# Side-chain swaps in an antibody Fv modelled against TusD

A loop glutamate, held by the tip of the antibody's CDR-H3, marked one edge of an acid-rich site on TusD, a sulfurtransferase complex subunit from Pseudomonadota. All structures and outcomes described here were computed predictions, and real binding may differ.

Target sequence: MKYSIVINHSANQSDSPSTALAFAKELIHQKHQIYRVFLYQQAVELANEYQQLATDEEDISTQWRLFSEEHNLDVVVCIAAALRRGVVDKNEAERYTKNGNNCTEHFELAGLGQLIDAVVQSDRVISF

Starting Fv: VH: EVQLQQSGPELEKPGASVKISCMASGYDITEIQMNWVKQSNGKSLEWIGNIIPQTEYTRYNQKFKDKATLTVDKSSSTAYMQLKSLTSEDSAVYYCARLRVGRYDSYNSNYWGQGTSVTVSS VL: DIVMTQSPATLSVTPGDRVSLSCRASQSIRKRLHWYQQKSHESPRLLIKYATYSVIPSRFSGSGSGSDFTLSINSVEPEDVGVYYCQNHKHPELTFGSGTKLEIK

A model of the two together, with the target as the first chain:
């Protein structure tokens, strides 16, 4: 089956990003497809490479990045939520004259149209 | 320096099997997926599948799922592809390749083996 | 699975020409599209990643998003002879186009 995953919470708020990753790994193990992973609201912070965790904390953002790269997943970050929270890629940093960019290279900033597309194209959409 | 060294040319009869090796050097083979690609007569490239060495998870192009088997021997840093039930349509050059691509050069791990020619005689 | 269709199959040009190569995906892959060049007797080489990012500053540029993509060469040189492939890089399968052969008249 074809799944899409929506993540709404940051790793600081809850275990939602970790639970979503475990679910995504099981989908791959069961030979399902992951059409899109959509990072919404506070979850856009998963894309922020400038976050520094305590040395003994699990880095779920890095785990999501590595998993997504290994399986060539289409990870989309809500651009409005990202910009509001200071998560920018190279293009948006240049557009808004920022001194740098911090968005994970493999993830792409885009609008809610990509969430709507995921709903239309997927058999299941699971929200965390 | 990353290198992917493939085994030499194969000449086989129809119905036989062949196993192609791809030895990785210059990096830890468990770091990244290994892909296999078929090229017929210098024509289009066809992705056969990939293997994630850490878990040995495999994914195949539907066209090749009953033709190819991908394995890895982590201790020898060598990936393998076996082609079974050979026909003349299997005559091609086969590549192993690291196809990971990122936006920065540090994430661009795109390296190809030299290719292995397989010829299936009638 | 996602089918990648390239056109034309062969493109014969004069040095200095500006040319465009077309690649179409059977469904949206957004910008997860890469372009490769393969010269005679060589392995393929990555030219453009993520539809528009040039790996090496050059006369090559990529455009498009979704399902329609273009590789442009603004001034063809004899060293550009070879076959150009587009590749879908979106889960679950990686698929290549059939290639466009570029040759000099």
């Amino acid at each position: 089956m074809k799944y899409s995953i929506v993540i709404n919470h940051s790793a600081n708020q809850s275990d939602s990003p970790s639970t979503a990753l475990a679910f995504a790994k099981e989908l791959i193990h069961q030979k399902h497809q992951i059409y899109r992973v959509f990072l919404y609201q506070q979850a856009v912070e998963l894309a922020n490479e400038y976050q520094q965790l305590a040395t003994d904390e699990e880095d779920i953002s890095t785990q999501w990045r590595l998993f997504s790269e290994e399986h060539n997943l289409d990870v989309v970050v809500c651009i409005a939520a990202a910009l509001r929270r200071g998560v920018v890629d190279k293009n948006e940093a240049e557009r808004y004259t920022k001194n740098g960019n911090n968005c994970t290279e493999h993830f792409e900033l885009a609008g809610l149209g990509q969430l709507i597309d995921a709903v239309v194209q997927s058999d299941r959409v699971i929200s965390f | 320096e990353v290198q992917l060294q493939q085994s030499g040319p194969e000449l086989e009869k129809p119905g036989a099997s062949v196993k192609i090796s791809c030895m990785a050097s210059g990096y830890d083979i468990t770091e990244i997926q290994m892909n296999w690609v078929k090229q017929s007569n210098g024509k289009s490239l066809e992705w056969i599948g990939n293997i994630i060495p850490q878990t040995e998870y495999t994914r195949y192009n539907q066209k090749f799922k009953d033709k190819a088997t991908l394995t890895v021997d982590k201790s020898s840093s060598t990936a393998y592809m076996q082609l079974k039930s050979l026909t003349s349509e299997d005559s091609a050059v086969y590549y192993c390749a690291r196809l990971r691509v990122g936006r920065y050069d540090s994430y661009n791990s795109n390296y190809w083996g030299q290719g292995t020619s397989v010829t299936v005689s009638s | 699975d996602i089918v990648m269709t390239q056109s034309p199959a062969t493109l014969s040009v004069t040095p200095g020409d500006r040319v465009s190569l077309s690649c179409r995906a059977s469904q949206s892959i957004r910008k997860r599209l890469h372009w490769y060049q393969q010269k005679s007797h060589e392995s393929p080489r990555l030219l453009i990643k993520y539809a528009t990012y040039s790996v090496i500053p050059s006369r090559f540029s990529g455009s498009g998003s979704g399902s329609d993509f273009t590789l442009s060469i603004n001034s063809v040189e004899p060293e550009d002879v070879g076959v150009y492939y587009c590749q879908n890089h979106k889960h679950p399968e990686l698929t290549f186009g059939s290639g466009t052969k570029l040759e000099i008249k």

Residues were numbered sequentially along each chain, without an antibody numbering scheme. Binder residues carry the label heavy or light, and all others belong to the target.

## Light L94Y

Light Leu94 in CDR-L3, which rested against target Asn72, was replaced by tyrosine. The variant ranked worse than the starting design. It could not be placed reliably on TusD, so its contacts were unknown, though the larger ring may have fitted poorly beside Asn72.

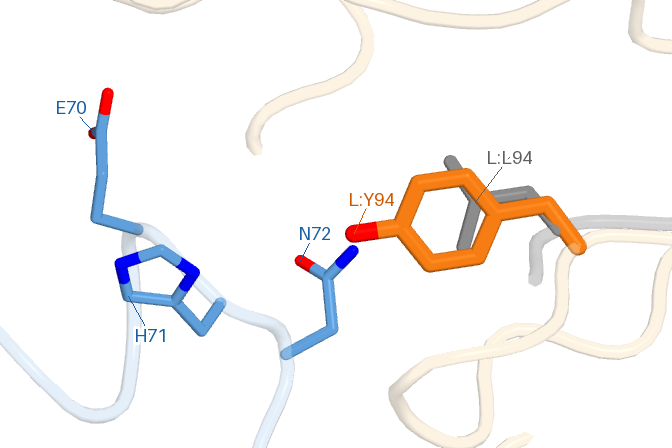
Light L94Y laid onto the earlier pose near target Glu70, His71 and Asn72, with the old side chain gray, the new one orange and target residues blue. Here and below, any dashes link polar atoms that lie close in one sampled model; the discussion ignores those that don't recur across predictions.

## Light R30S

Serine replaced light Arg30 in CDR-L1, which formed salt bridges with target Asp74 and Glu108, touched Gln114 and lay near the like-charged Arg36. Computed binding went down, and no dependable pose emerged. Pairing with the carboxylates probably outweighed any repulsion from Arg36, and a short, neutral serine could not substitute.

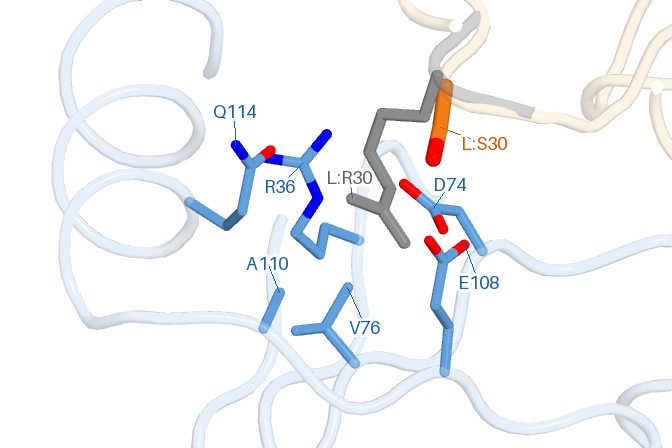
Light R30S laid onto the earlier pose, with target Arg36, Asp74, Glu108 and Gln114.

## Heavy Y57T

Heavy Tyr57 in CDR-H2 lay against target Ile28, Lys31 and His71 and was swapped for threonine. The ranking hardly moved, and the starting design was retained. Threonine only grazed Lys31, and heavy Thr58 lost its backbone hydrogen bond there. New hydrogen bonds from CDR-L1 to target Gln114 and the backbone of Glu105 and Phe107 may have compensated.

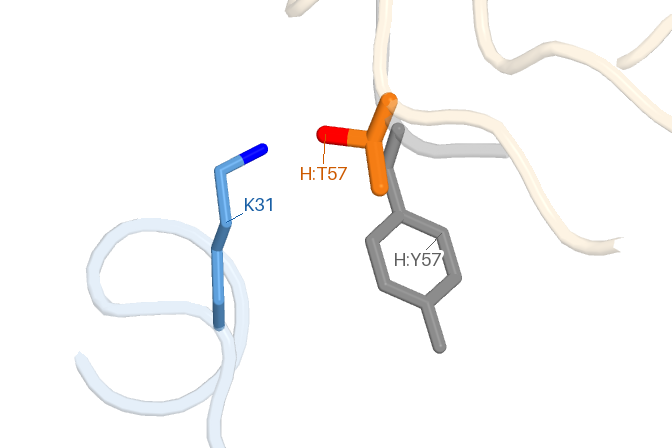
Heavy Y57T beside target Lys31, with the old binder laid onto the new pose.

## Heavy Y104R

Arginine was introduced at heavy Tyr104 in CDR-H3, which hydrogen-bonded to target Asn101 and met Glu105 through packing and a backbone hydrogen bond. The swap was expected to reduce affinity. With the pose uncertain, the cause was unclear, but a long cation apparently did not suit this position despite the nearby glutamate.

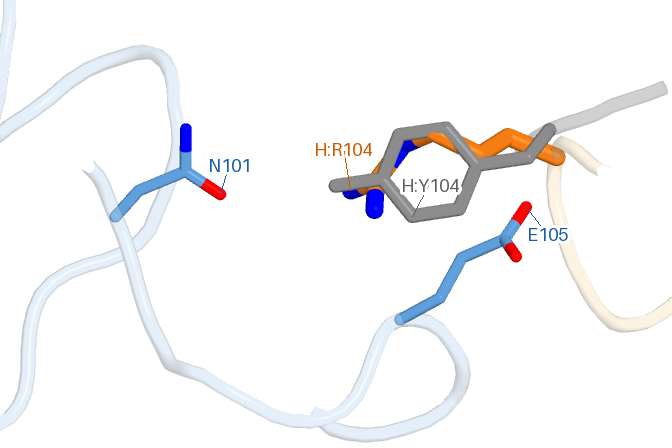
Heavy Y104R laid onto the earlier pose, with target Asn101 and Glu105.

## Light R32V

Light Arg32 in CDR-L1, salt-bridged to target Asp74 and hydrogen-bonded to the side chain and backbone of His106, became valine. This variant ranked worse and gave no trustworthy pose. Valine's short hydrocarbon side chain offered neither charge nor hydrogen-bond donors, a likely handicap on so polar a patch.

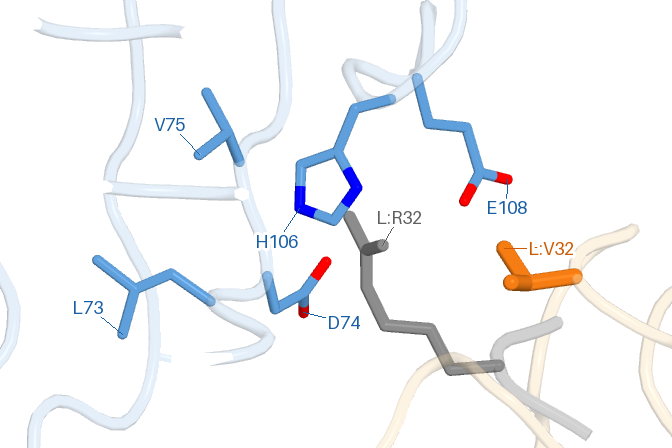
Light R32V with target Asp74, His106 and Glu108.

## Heavy Q54R

Heavy Gln54 in CDR-H2, which had no consistent contact with TusD, was changed to arginine. Computed binding went up, making this the best design so far. The arginine formed a salt bridge with Glu70 on a target helix, and its added reach and charge plausibly explained the gain. Elsewhere, CDR-H3 picked up contacts with target Asp89, Lys90 and Glu108, while heavy Gln33, light Tyr50 and light His89 gave up hydrogen bonds.

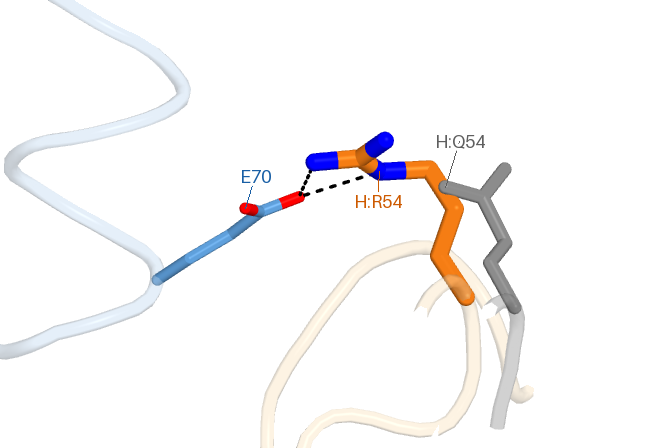
Heavy Q54R with target Glu70.

## Heavy T58I

With heavy Q54R carried forward, isoleucine replaced heavy Thr58 in CDR-H2, whose backbone hydrogen-bonded to target Lys31. The result ranked worse, and its placement on TusD was unreliable. Isoleucine could in principle have made the same backbone bond, so the contacts did not explain the decline. The threonine hydroxyl perhaps helped to shape the loop.

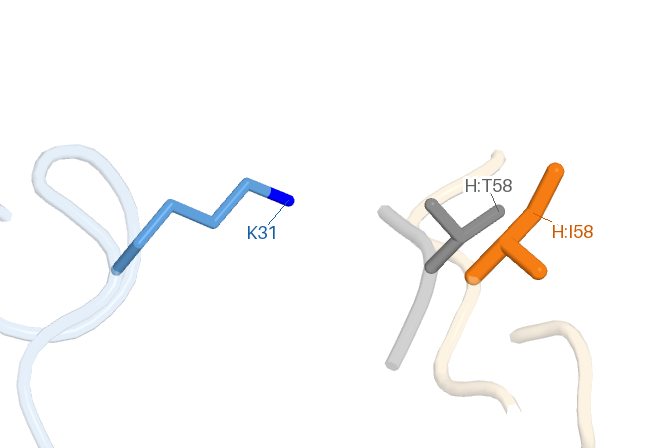
Heavy T58I with target Lys31.

## Heavy R103K

Lysine was tried at heavy Arg103 in CDR-H3, which lay against target Glu105 and Glu108, bonding to the former through its backbone and to the latter by a salt bridge. Expected affinity was essentially unchanged, and the swap was not kept. Lysine preserved the Glu105 contacts and hydrogen-bonded to the Phe107 backbone instead of pairing with Glu108, suggesting that this salt bridge was replaceable.

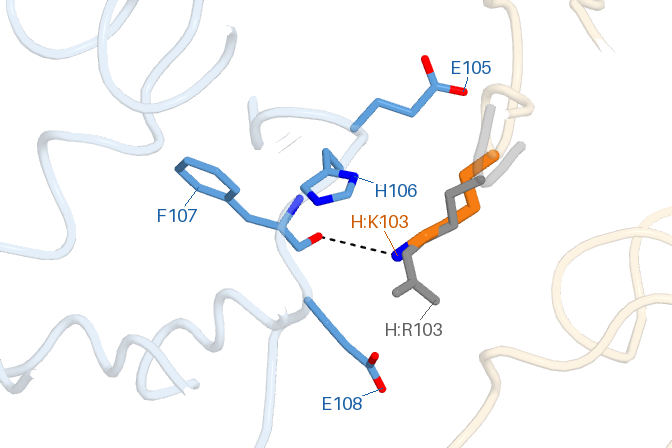
Heavy R103K with target Glu105, His106, Phe107 and Glu108.

## Heavy Y57M

Heavy Tyr57, still seated against target Ile28, Lys31 and His71, was swapped for methionine. Computed binding fell, and the complex could not be modelled with confidence. Because threonine had been tolerated in the starting design, loss of the ring seemed an incomplete explanation. A long, flexible side chain may have supported the loop less well.

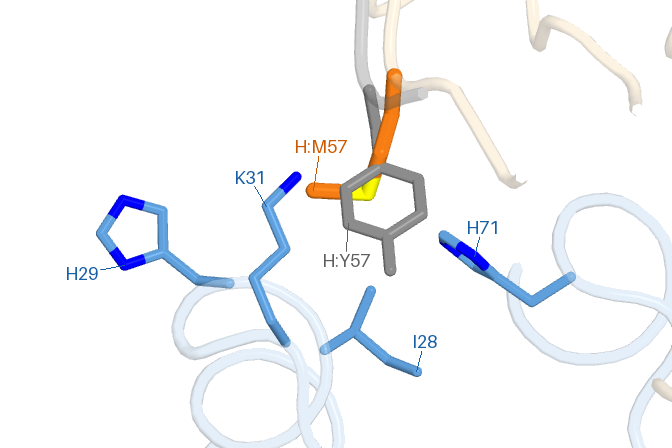
Heavy Y57M with target Ile28, His29, Lys31 and His71.

## Light L94R

Light Leu94, which no longer touched the target consistently in the best design so far, became arginine. The variant ranked worse. Arginine merely brushed target Asn72, light His89 regained contact with that residue, and light Pro92 came away from target Gln33. These shifts gave no clear cause, although both tyrosine and arginine might have been too large or polar for the leucine's place in CDR-L3.

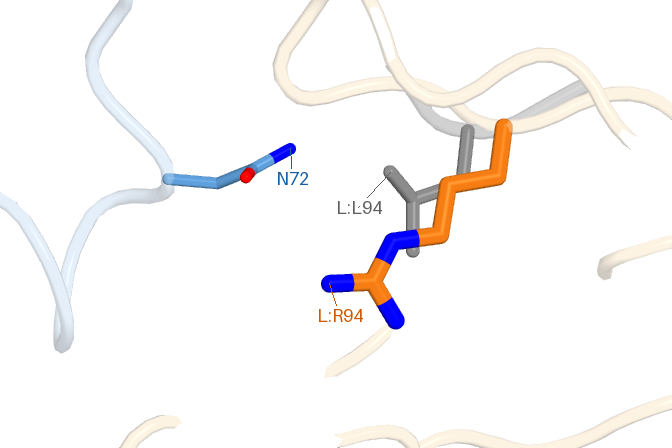
Light L94R with target Asn72.

## Light H91S

Serine replaced light His91 in CDR-L3, which leaned on target Asn72 and hydrogen-bonded to the backbone of His71. The swap was expected to enhance affinity greatly, and it joined heavy Q54R in the best design so far.

Serine itself made no lasting contact. However, light Arg32 gained a salt bridge with target Glu108, light Lys90 a hydrogen bond to Tyr35, and heavy Gln33 a hydrogen bond to the Glu70 backbone. Removing the imidazole may have let the surrounding loops settle more favorably.

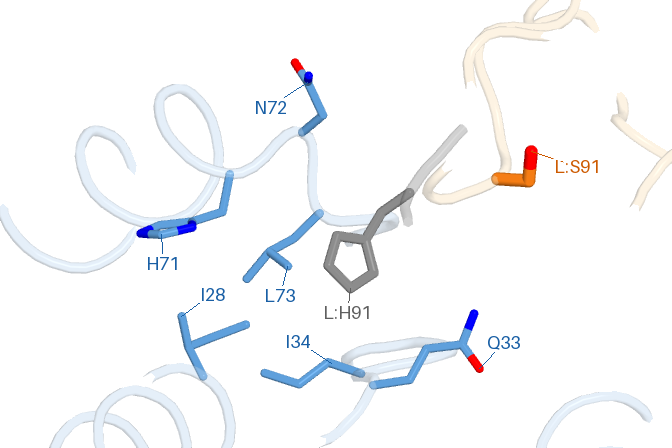
Light H91S with target Gln33, Ile34, His71, Asn72 and Leu73.

## Heavy Y57K

In this background, lysine took the place of heavy Tyr57, whose ring again met target Ile28, Lys31 and His71. Computed binding dropped sharply, leaving no credible pose. Lysine shared methionine's flexibility and would also have brought a positive charge close to target Lys31, which possibly deepened the penalty.

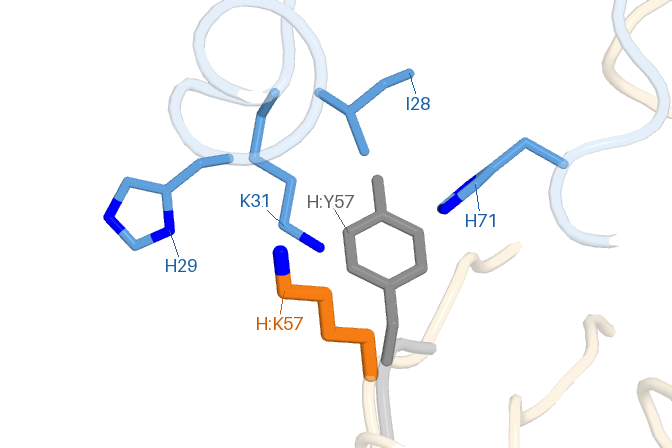
Heavy Y57K laid onto the earlier pose, with target Ile28, His29, Lys31 and His71.

## Heavy R100P

Heavy Arg100 in CDR-H3, which lay against target Glu69 in a salt bridge, was changed to proline. This variant ranked far worse. Proline made no stable contact, and further along the loop heavy Arg103, Tyr104 and Asp105 lost interactions with target Glu105, Asp89 and Lys90, respectively. The missing charge and a constrained backbone probably both contributed, despite new hydrogen bonds to target His106 and Asn72.

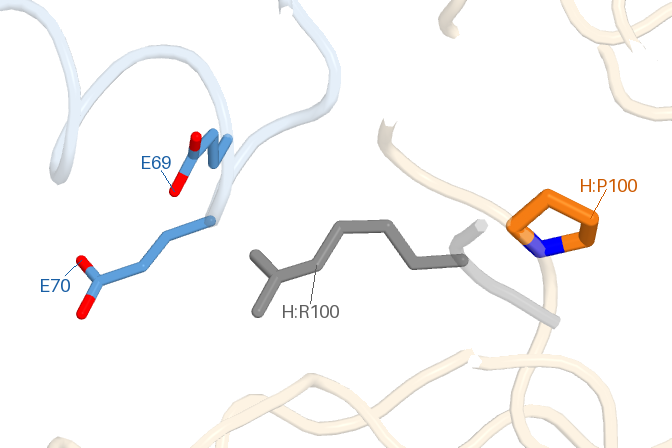
Heavy R100P with target Glu69 and Glu70.

## Heavy R59S

Serine was substituted for heavy Arg59 in CDR-H2, which made only glancing contact with target Ile28 and His71. Reduced affinity was predicted. Serine did not engage TusD, but so small a loss of contact hardly accounted for the result. The arginine might have braced neighboring loops or added longer-range attraction to the acidic site.

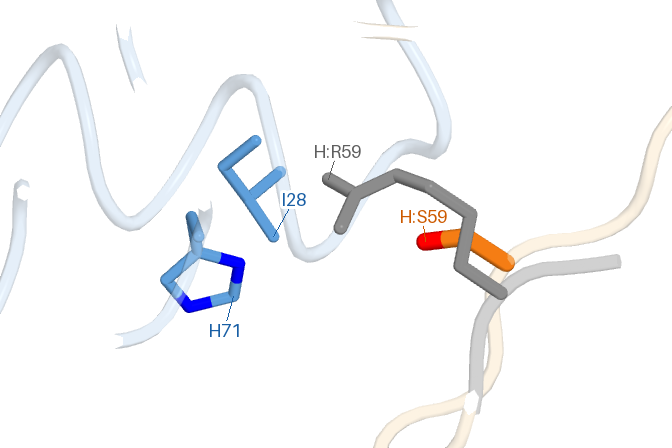
Heavy R59S with target Ile28 and His71.

## Heavy Y104T

Threonine replaced heavy Tyr104, which by then touched target Asp89, Lys90 and Glu105, hydrogen-bonding to Asp89 and, through its backbone, to Glu105. Computed binding rose, and the swap was kept.

Threonine retained the backbone bond and added a side-chain hydrogen bond to Glu105. Heavy Tyr107 gained contacts with target Glu69 and Glu105, heavy Arg103 traded its Glu108 salt bridge for a bond to the Phe107 backbone, and heavy Arg100 stopped packing against Glu69. Unlike tyrosine or arginine, threonine held a hydroxyl close to the main chain, which probably suited a snug approach to Glu105.

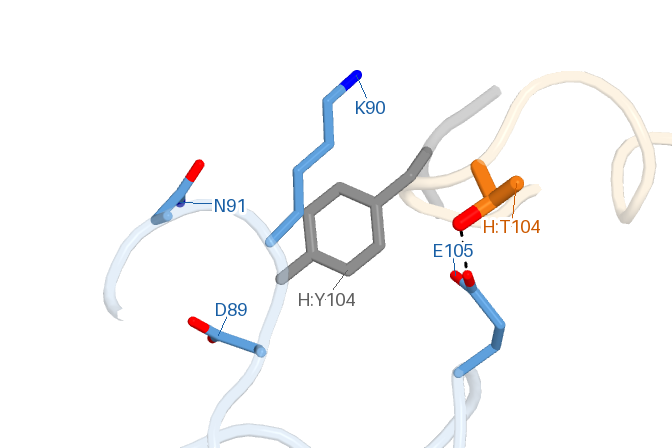
Heavy Y104T with target Asp89, Lys90, Asn91 and Glu105.

## Heavy Q54R, heavy Y104T and light H91S combined

The best design overall carried these three swaps. It ranked far better than the start, and its interface was predicted with confidence.

Final Fv: VH: EVQLQQSGPELEKPGASVKISCMASGYDITEIQMNWVKQSNGKSLEWIGNIIPRTEYTRYNQKFKDKATLTVDKSSSTAYMQLKSLTSEDSAVYYCARLRVGRTDSYNSNYWGQGTSVTVSS VL: DIVMTQSPATLSVTPGDRVSLSCRASQSIRKRLHWYQQKSHESPRLLIKYATYSVIPSRFSGSGSGSDFTLSINSVEPEDVGVYYCQNHKSPELTFGSGTKLEIK

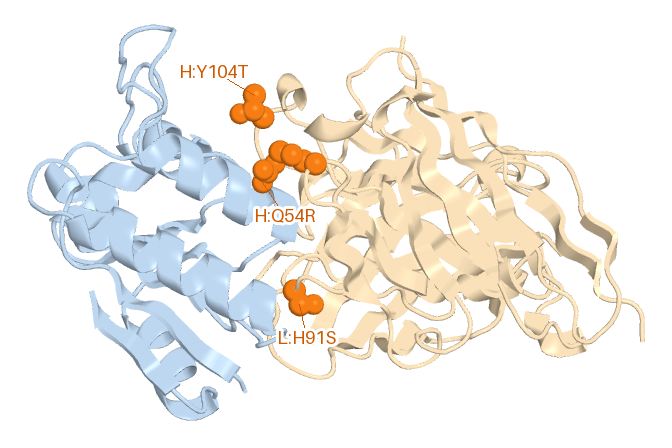
The whole final complex, with TusD pale blue, the binder pale orange and the side chains of heavy Q54R, heavy Y104T and light H91S as orange spheres.

## What the predictions favored against TusD

The predictions favored arginines positioned to meet the target's carboxylates: heavy Arg54 at Glu70, light Arg30 at Asp74 and Glu108, and light Arg32 at Glu108 and the His106 backbone. CDR-H3 held target Glu105 through backbone hydrogen bonds, with arginine or lysine serving at heavy 103 and a short hydroxyl side chain preferred at heavy 104. Heavy Tyr57 covered target Ile28, Lys31 and His71, although threonine was tolerated there, and heavy Thr58 bonded to Lys31. At light 91, a small serine did much better than a histidine that touched the target.

The predictions disfavored removing arginine from light 30, light 32 or heavy 59, and placing proline at heavy 100, isoleucine at heavy 58, long flexible side chains at heavy 57 or bulkier ones at light 94. Although the site was acidic, added positive charge lowered computed binding at heavy 57, heavy 104 and light 94, and raised it only at heavy 54, where it found a carboxylate partner.